Client: How does the starting design sit on its target, primate DNA topoisomerase 2-binding protein 1?
Target sequence: GPLGSEAQSEKEEAPKPLHKVVVCVSKKLSKKQSELNGIAASLGADYRWSFDETVTHFIYQGRPNDTNREYKSVKERGVHIVSEHWLLDCAQECKHLPESLYPHTYNPK
Starting antibody Fv: VH: QVQLVQSGAEVKKPGSSVKVSCKASGGTYTILGVSWVRQAPGQGLEWMGGINLYLGIVNYAQKFQGRVTITADESTSTAYMELSSLRSEDTAVYYCARLIIFIGLASFWGQGTLVTVSS VL: DIQMTQSPSSLSASVGDRVTITCRASQSIKKNLNWYQQKPGKAPKLLIYAAKYLQSGVPSRFSGSGSGTDFTLTISSLQPEDFATYYCQQNYSSPRTFGQGTKVEIK

Backbone model:
Amino acid sequence: GPLGSEAQSEKEEAPKPLHKVVVCVSKKLSKKQSELNGIAASLGADYRWSFDETVTHFIYQGRPNDTNREYKSVKERGVHIVSEHWLLDCAQECKHLPESLYPHTYNPK
Amino acid sequence: QVQLVQSGAEVKKPGSSVKVSCKASGGTYTILGVSWVRQAPGQGLEWMGGINLYLGIVNYAQKFQGRVTITADESTSTAYMELSSLRSEDTAVYYCARLIIFIGLASFWGQGTLVTVSS
Amino acid sequence: DIQMTQSPSSLSASVGDRVTITCRASQSIKKNLNWYQQKPGKAPKLLIYAAKYLQSGVPSRFSGSGSGTDFTLTISSLQPEDFATYYCQQNYSSPRTFGQGTKVEIK
């Protein structure tokens, strides 16, 4: 698995793909929160259990013009709102993939 | 690190079938998705179909529907493409390409397998 | 099926030239367009995805633009190693169709 143990500096190693990213998983996805936070951490991101001003990426699945209160509040803050598929593809590719490819309305083909 | 290695070249007679394998090796894969694309001599690229084991989806181009079967074995990280009722116009290099699972993007490609169909 | 038409079919240019290749879809594919480079005897290599994003390891002289039906691949300063055939591909709907290719020859 990608979850790492305590590891220290390595020569010529680039930063992990999601370093400086801070994720927060929507309460709507609460059953997946621990797993998704673990994936984010394995890629070098921090995470928050509740949304706050340090969050850069909110993980959410919903509708266009969603009426969910949590979503609406987060949308007004201007952070990235992406589906969980963003994290899953980032983990598979070990890369920071463009957020715009994974809108909260994303439905895999 | 990560490689897609395809089975070797084949020579086939008209009316027979061919099955090409595509094994992912190096690195770690937790999800297997593969597209198959062929290229006849001197011609462009032609998409045949693809498989996404995470979603449980197999898609075929209509041109090949009924003649192509795409399968995969997750335990060996190997995808397969079988083309039946071969004709001379099926002579081509057959490529597999790994998909970025949720956006279906062919991120890198195997080395290709030449299939020659001649009487 | 969505037809992808590339222009030109071939071109010849000098090192240092700016080269532009266009790709037109028969219907809107939004931004779901990829560009591949293929050198003789080799498998295609992904250059650009989702119209504008460079794949890792692709030189910055390559760029892509467009949305809807009209897309462009640009090489800002052509290099000798850029001799190849370039293909666009729509990734919007099945089947994932390719353009016919554009052969770029270096003088």
């Amino acid at each position: 698995g990608p979850l790492g143990s305590e590891a220290q500096s390595e020569k010529e190693e680039a930063p992990k793909p999601l370093h400086k990213v801070v994720v927060c998983v929507s309460k709507k996805l609460s059953k997946k929160q621990s797993e998704l936070n673990g994936i984010a951490a394995s890629l070098g991101a921090d995470y928050r259990w509740s949304f706050d001003e340090t969050v850069t990426h909110f993980i959410y699945q919903g509708r266009p013009n969603d009426t969910n209160r949590e979503y609406k509040s987060v949308k007004e803050r201007g952070v990235h709102i992406v589906s969980e598929h963003w994290l899953l593809d980032c983990a598979q590719e070990c890369k920071h993939l463009p957020e715009s490819l994974y809108p909260h309305t994303y439905n895999p083909k | 690190q990560v490689q897609l290695v395809q089975s070797g070249a084949e020579v086939k007679k008209p009316g027979s079938s061919v099955k090409v394998s595509c094994k992912a090796s190096g690195g770690t894969y937790t999800i297997l998705g593969v597209s198959w694309v062929r290229q006849a001599p001197g011609q462009g690229l032609e998409w045949m179909g693809g498989i996404n084991l995470y979603l449980g989806i197999v898609n075929y181009a209509q041109k090949f529907q009924g003649r192509v079967t795409i399968t995969a074995d997750e335990s060996t990280s190997t995808a397969y493409m079988e083309l039946s009722s071969l004709r001379s116009e099926d002579t081509a290099v057959y490529y597999c390409a790994r998909l970025i699972i949720f956006i279906g993007l062919a991120s890198f490609w195997g080395q290709g397998t030449l299939v020659t169909v001649s009487s | 099926d969505i037809q992808m038409t590339q222009s030109p079919s071939s071109l010849s240019a000098s090192v240092g030239d700016r080269v532009t290749i266009t790709c037109r879809a028969s219907q809107s594919i939004k931004k779901n367009l990829n560009w591949y480079q293929q050198k003789p005897g080799k498998a295609p290599k992904l250059l650009i995805y989702a119209a504008k994003y460079l794949q890792s390891g692709v030189p910055s002289r390559f760029s892509g633009s467009g949305s809807g039906t009209d897309f462009t691949l640009t090489i800002s300063s052509l290099q000798p190693e850029d001799f190849a055939t370039y293909y666009c591909q729509q990734n919007y709907s099945s089947p994932r169709t390719f353009g016919q290719g554009t052969k770029v020859e270096i003088k």

Consultant: Structures and binding outcomes here are all computed, not measured, and each chain is numbered sequentially. Heavy CDR-H3 lies along the target's helical stretch from His85 to Glu93, hydrogen-bonding through its backbone to Asp89, Gln92 and loop residue Tyr106. Heavy Arg98 forms a salt bridge with target Glu93, while light Tyr49 and Tyr53 rest on target Pro98.

Client: Would heavy I100N tighten or loosen the grip?

Consultant: Loosen it greatly, by prediction. Heavy Ile100 packs against target Asp89 and Glu93, whereas the asparagine variant finds no reliable pose. Despite their charges, these residues may offer a surface better suited to a nonpolar partner.

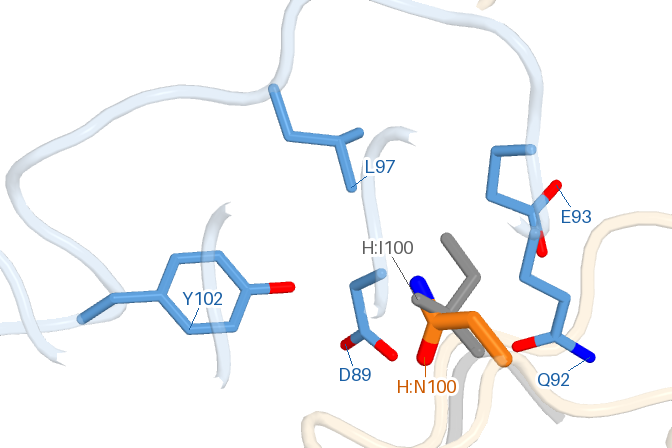
Heavy I100N near target Asp89 and Glu93, with the old side chain gray, the new one orange and target residues blue. Dashes in these pictures mark polar contacts in a single prediction; the text goes by what most predictions agree on, which may be fewer bonds.

Client: Does heavy L32K retain, exceed or fall short of the starting design's binding?

Consultant: It is predicted to exceed it, and becomes the template. Neither residue at this CDR-H1 position steadily touches the target, so the contacts leave the gain unexplained.

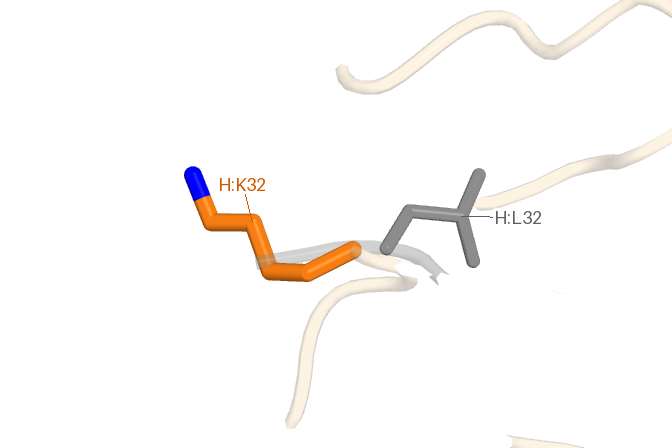
Heavy L32K, with no target residue near enough to draw.

Client: Is the variant with heavy Y29L, heavy I101D and light A50T stronger or weaker than the template?

Consultant: Much weaker, the prediction says. Heavy Tyr29 and Ile101 pack on target Gln92, and light Ala50 grazes target Leu101; the variant has no dependable pose. Aspartate beside target Asp89 and Glu93 could be repelled, but no replacement is isolated.

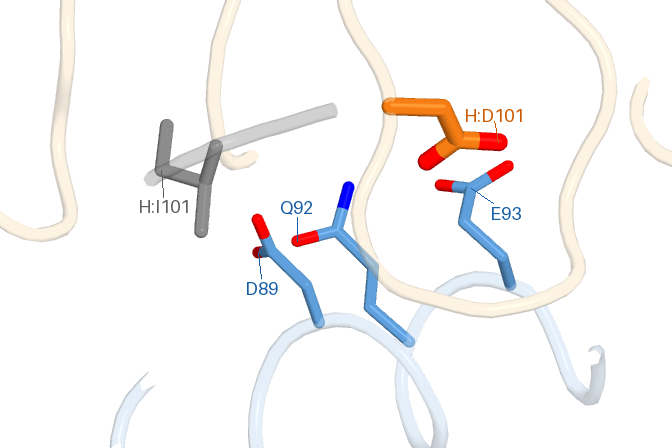
Heavy I101D near target Asp89, Gln92 and Glu93, with the variant overlaid on the template's pose.

Client: Which way does binding move with heavy I100V, heavy I103M and light Y53P?

Consultant: Sharply downward, as modelled. Both heavy replacements keep their contacts, and heavy Tyr29 gains one with target Cys94. Light Pro53, however, loses the tyrosine's packing on target Pro98 and hydrogen bond to Ser100. That is the visible loss, though the others may contribute.

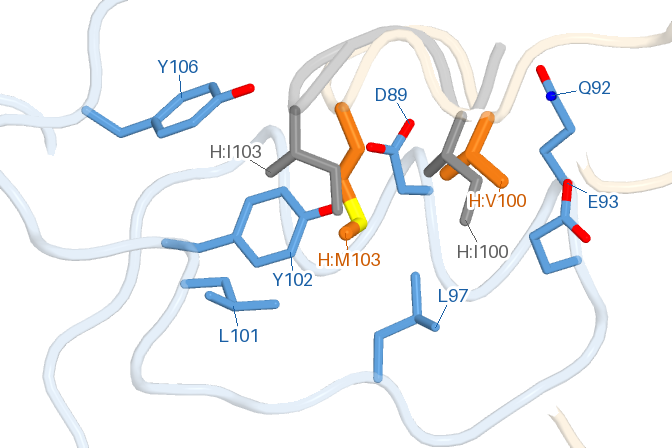
Heavy I103M and I100V among target Asp89, Glu93, Leu101 and Tyr102.

Client: Would heavy I103L with light K31Y and Q55E tighten or loosen the grip?

Consultant: The predicted grip tightens, so all three enter the template. Heavy Leu103 keeps the backbone bond to target Asp89 and packing on Leu101 and Tyr102. Light Glu55 turns a glancing contact with target Lys95 into a salt bridge, a plausible contributor. Light Ala50 now packs on target Leu101, while light position 31 has no steady contact before or after.

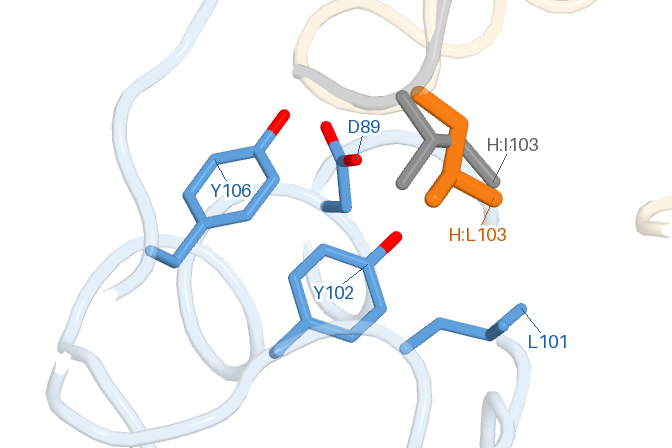
Heavy I103L beside target Asp89, Leu101, Tyr102 and Tyr106.

Client: Do heavy L55Y, heavy G104R and light Y53F together retain, exceed or fall short of the template's binding?

Consultant: They are predicted to fall far short. In the template, heavy Leu55 packs on target Pro108, heavy Gly104 has no steady partner, and light Tyr53 hydrogen-bonds to target Ser100. Phenylalanine lacks that hydroxyl, but the variant yields no trustworthy pose to show the cause.

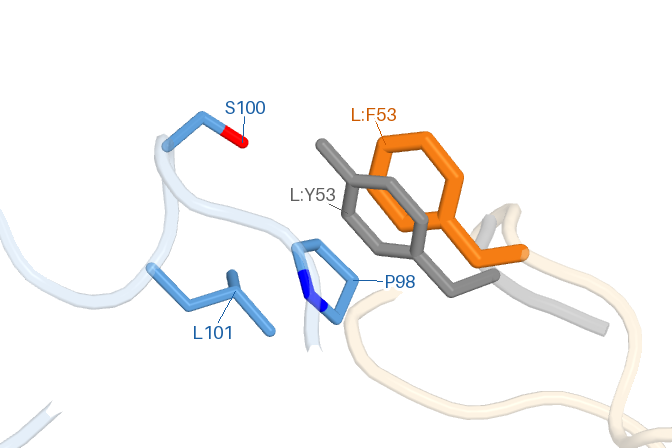
Light Y53F near target Pro98, Ser100 and Leu101, with the variant overlaid on the template's pose.

Client: Is the heavy T30N, G104R and L105V variant stronger or weaker?

Consultant: Stronger in the prediction, making it the new template. None of the old residues has steady target contact. Now heavy Arg104 hydrogen-bonds to the backbone of target Pro108, heavy Asn30 brushes target Gln92, and heavy Val105 stays clear. The arginine may help, and evidently need not cause the previous setback by itself.

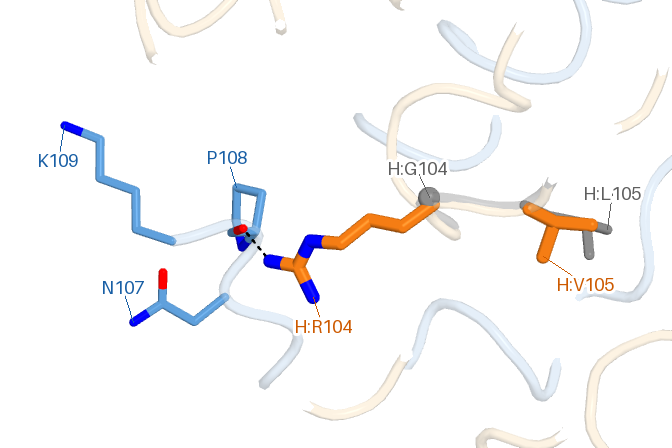
Heavy G104R and L105V near target Asn107, Pro108 and Lys109.

Client: In which direction do heavy Y29F, heavy L99S and light A50G take binding?

Consultant: Downward, by prediction. Heavy position 29 loses its packing on target Gln92, and light Gly50 only skims target Leu101, where alanine packs. Heavy position 99 trades a faint touch on target Glu93 for a backbone bond to Gln92, which apparently fails to compensate.

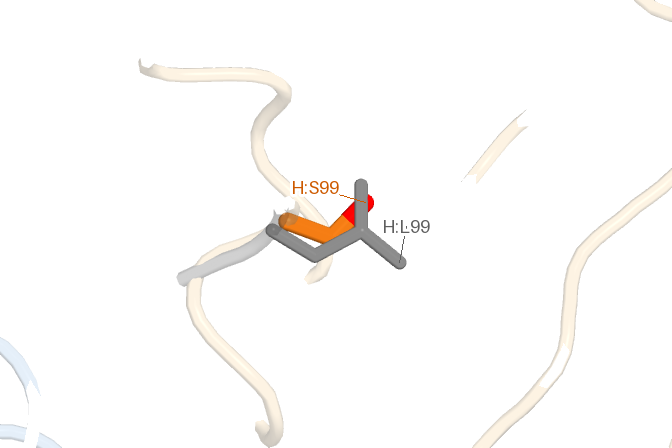
Heavy L99S, with no target residue within drawing range.

Client: Would heavy Y29F, L55Y and R104K tighten or loosen the grip?

Consultant: Neither, likely; predicted binding is about level, and the template stays. Heavy Phe29 keeps the packing on target Gln92 and adds Glu93. Heavy Tyr55 keeps target Pro108, adds Lys109 and hydrogen-bonds to His85, while heavy Lys104 loses the arginine's bond. Gains and losses may cancel. With L55Y and G104R each tolerated elsewhere, suspicion for their earlier joint setback shifts toward light Y53F or the combination.

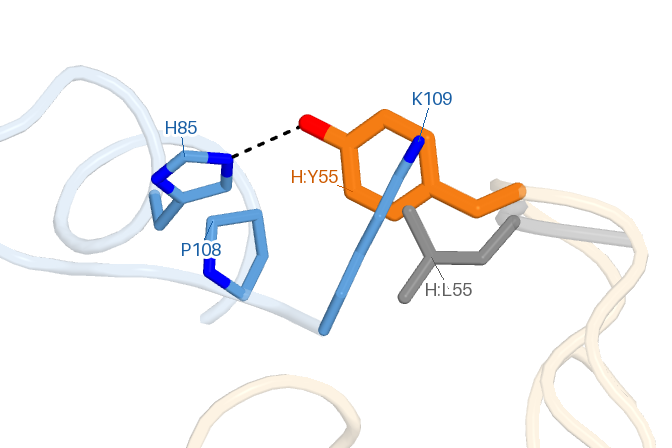
Heavy L55Y beside target His85, Pro108 and Lys109.

Client: Does heavy L103H retain, exceed or fall short of the template's binding?

Consultant: It falls far short in the model. Histidine still packs on target Leu101 and Tyr102, adding Tyr106 and a bond to Leu101's backbone, but the backbone bond to Asp89 disappears. Heavy Phe102 also loses its packing on target Tyr106, and heavy Arg104 its bond to Pro108. A polar ring here seems to unsettle the loop.

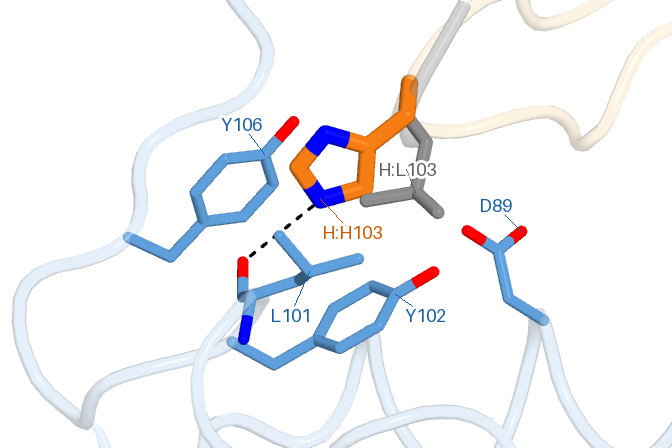
Heavy L103H among target Asp89, Leu101, Tyr102 and Tyr106.

Client: Is light S56E stronger or weaker?

Consultant: About on par, as predicted, so it is not kept. Serine hardly reaches target Lys95, whereas glutamate packs against it and forms a salt bridge. Light Glu55 already pairs with that lysine, so another acid may add little.

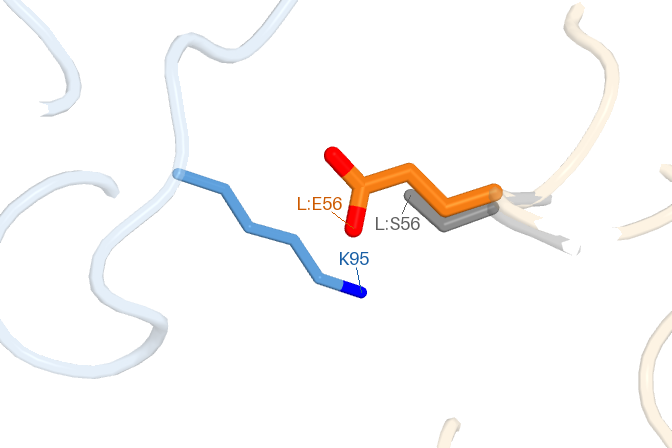
Light S56E beside target Lys95.

Client: Which way does binding go with heavy I100Y, F102S and F108S?

Consultant: Steeply downward, the model predicts. Heavy Ser102 adds a hydrogen bond to target Asp89 but gives up phenylalanine's packing on His85, Leu88, Asp89 and Pro108. Heavy Tyr100 leaves target Asp89 and bonds to Lys95, and heavy position 108 makes no steady contact either way. Heavy Tyr54 gains target His85, but heavy Ile101 loses its backbone bond to Asp89. Lost packing probably outweighs the new contacts.

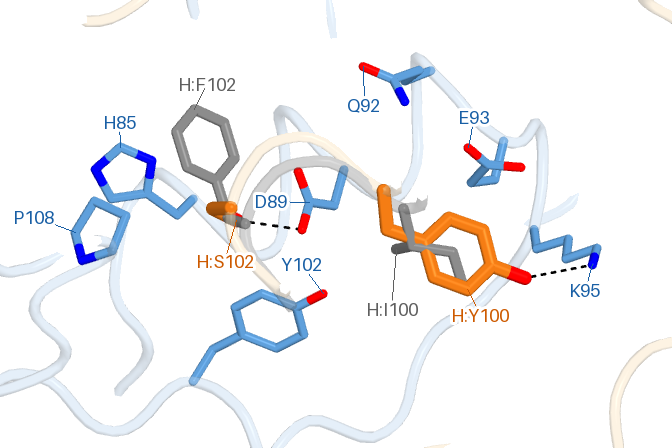
Heavy F102S and I100Y near target His85, Asp89, Glu93, Lys95 and Pro108.

Client: Would heavy I100H tighten or loosen the grip?

Consultant: It is expected to loosen it severely. Isoleucine's packing on target Asp89 and Glu93 gives way to no settled pose. As with asparagine, a polar side chain seems ill suited here.

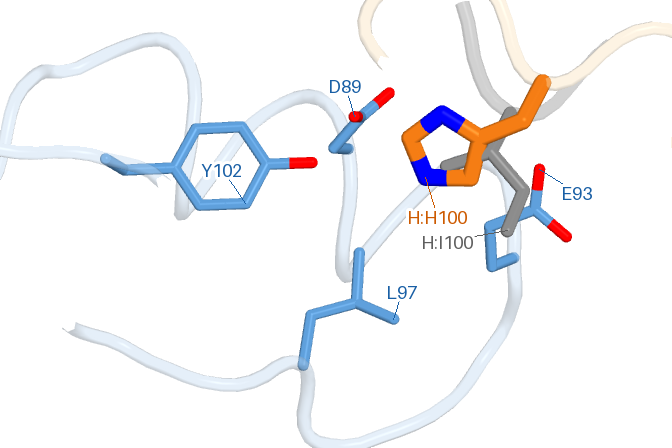
Heavy I100H near target Asp89, Glu93, Leu97 and Tyr102.

Client: Does light Y53M retain, exceed or fall short of the template's binding?

Consultant: Predicted binding falls short. Methionine keeps target Pro98 but loses Leu101 and the hydrogen bond to Ser100, suggesting that tyrosine's ring and hydroxyl both serve this patch.

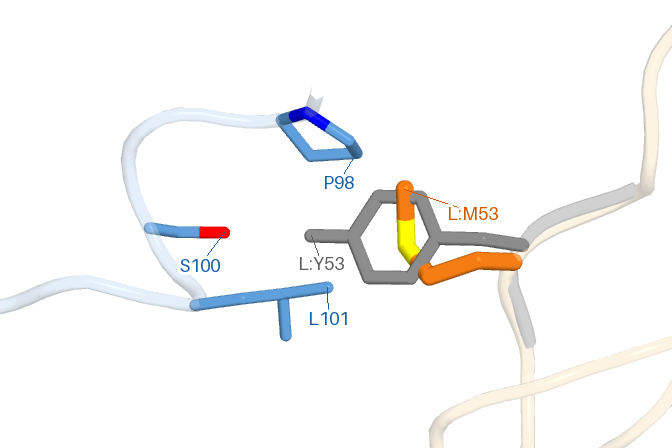
Light Y53M beside target Pro98, Ser100 and Leu101.

Client: Is the heavy I100V, F102N and L103I variant stronger or weaker?

Consultant: Far weaker, by prediction. Heavy Val100 keeps its contacts. Heavy Asn102 gains a hydrogen bond to target Asp89 but loses Leu88 and Pro108. Heavy Ile101 and Ile103 both lack the template's backbone bonds to target Asp89. The starting design has both with these isoleucines, so losing the phenylalanine is the likelier cause, though valine is not cleared.

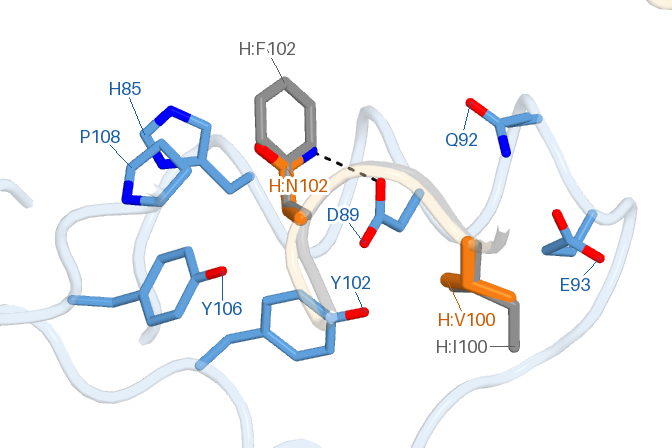
Heavy F102N and I100V near target His85, Asp89, Glu93, Tyr106 and Pro108.

Client: Which design is best overall?

Consultant: The one carrying heavy T30N, L32K, I103L, G104R and L105V with light K31Y and Q55E. It is predicted to bind far better than the start, with a confidently modelled interface in which light Tyr31 also packs on target Leu101.
Final design: VH: QVQLVQSGAEVKKPGSSVKVSCKASGGTYNIKGVSWVRQAPGQGLEWMGGINLYLGIVNYAQKFQGRVTITADESTSTAYMELSSLRSEDTAVYYCARLIIFLRVASFWGQGTLVTVSS VL: DIQMTQSPSSLSASVGDRVTITCRASQSIKYNLNWYQQKPGKAPKLLIYAAKYLESGVPSRFSGSGSGTDFTLTISSLQPEDFATYYCQQNYSSPRTFGQGTKVEIK

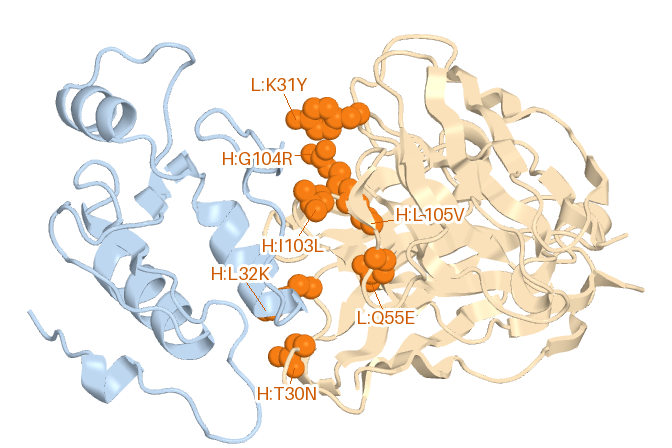
The final complex, target pale blue and binder pale orange, with side chains changed from the start as orange spheres.

Client: What does this target want from a binder?

Consultant: The predictions favor a nonpolar CDR-H3 core whose backbone bonds to target Asp89: isoleucine at heavy 100 and 101, phenylalanine at heavy 102 against target His85, Leu88 and Tyr106, and leucine or isoleucine at heavy 103. Around it, the best design has light Tyr49, Ala50 and Tyr53 covering target Pro98 and Leu101, heavy Arg98 and light Glu55 pairing with target Glu93 and Lys95, and heavy Arg104 reaching target Pro108. The predictions argue against polar replacements at heavy 100 to 103, against giving up light Tyr53, and against trading close packing for an extra hydrogen bond.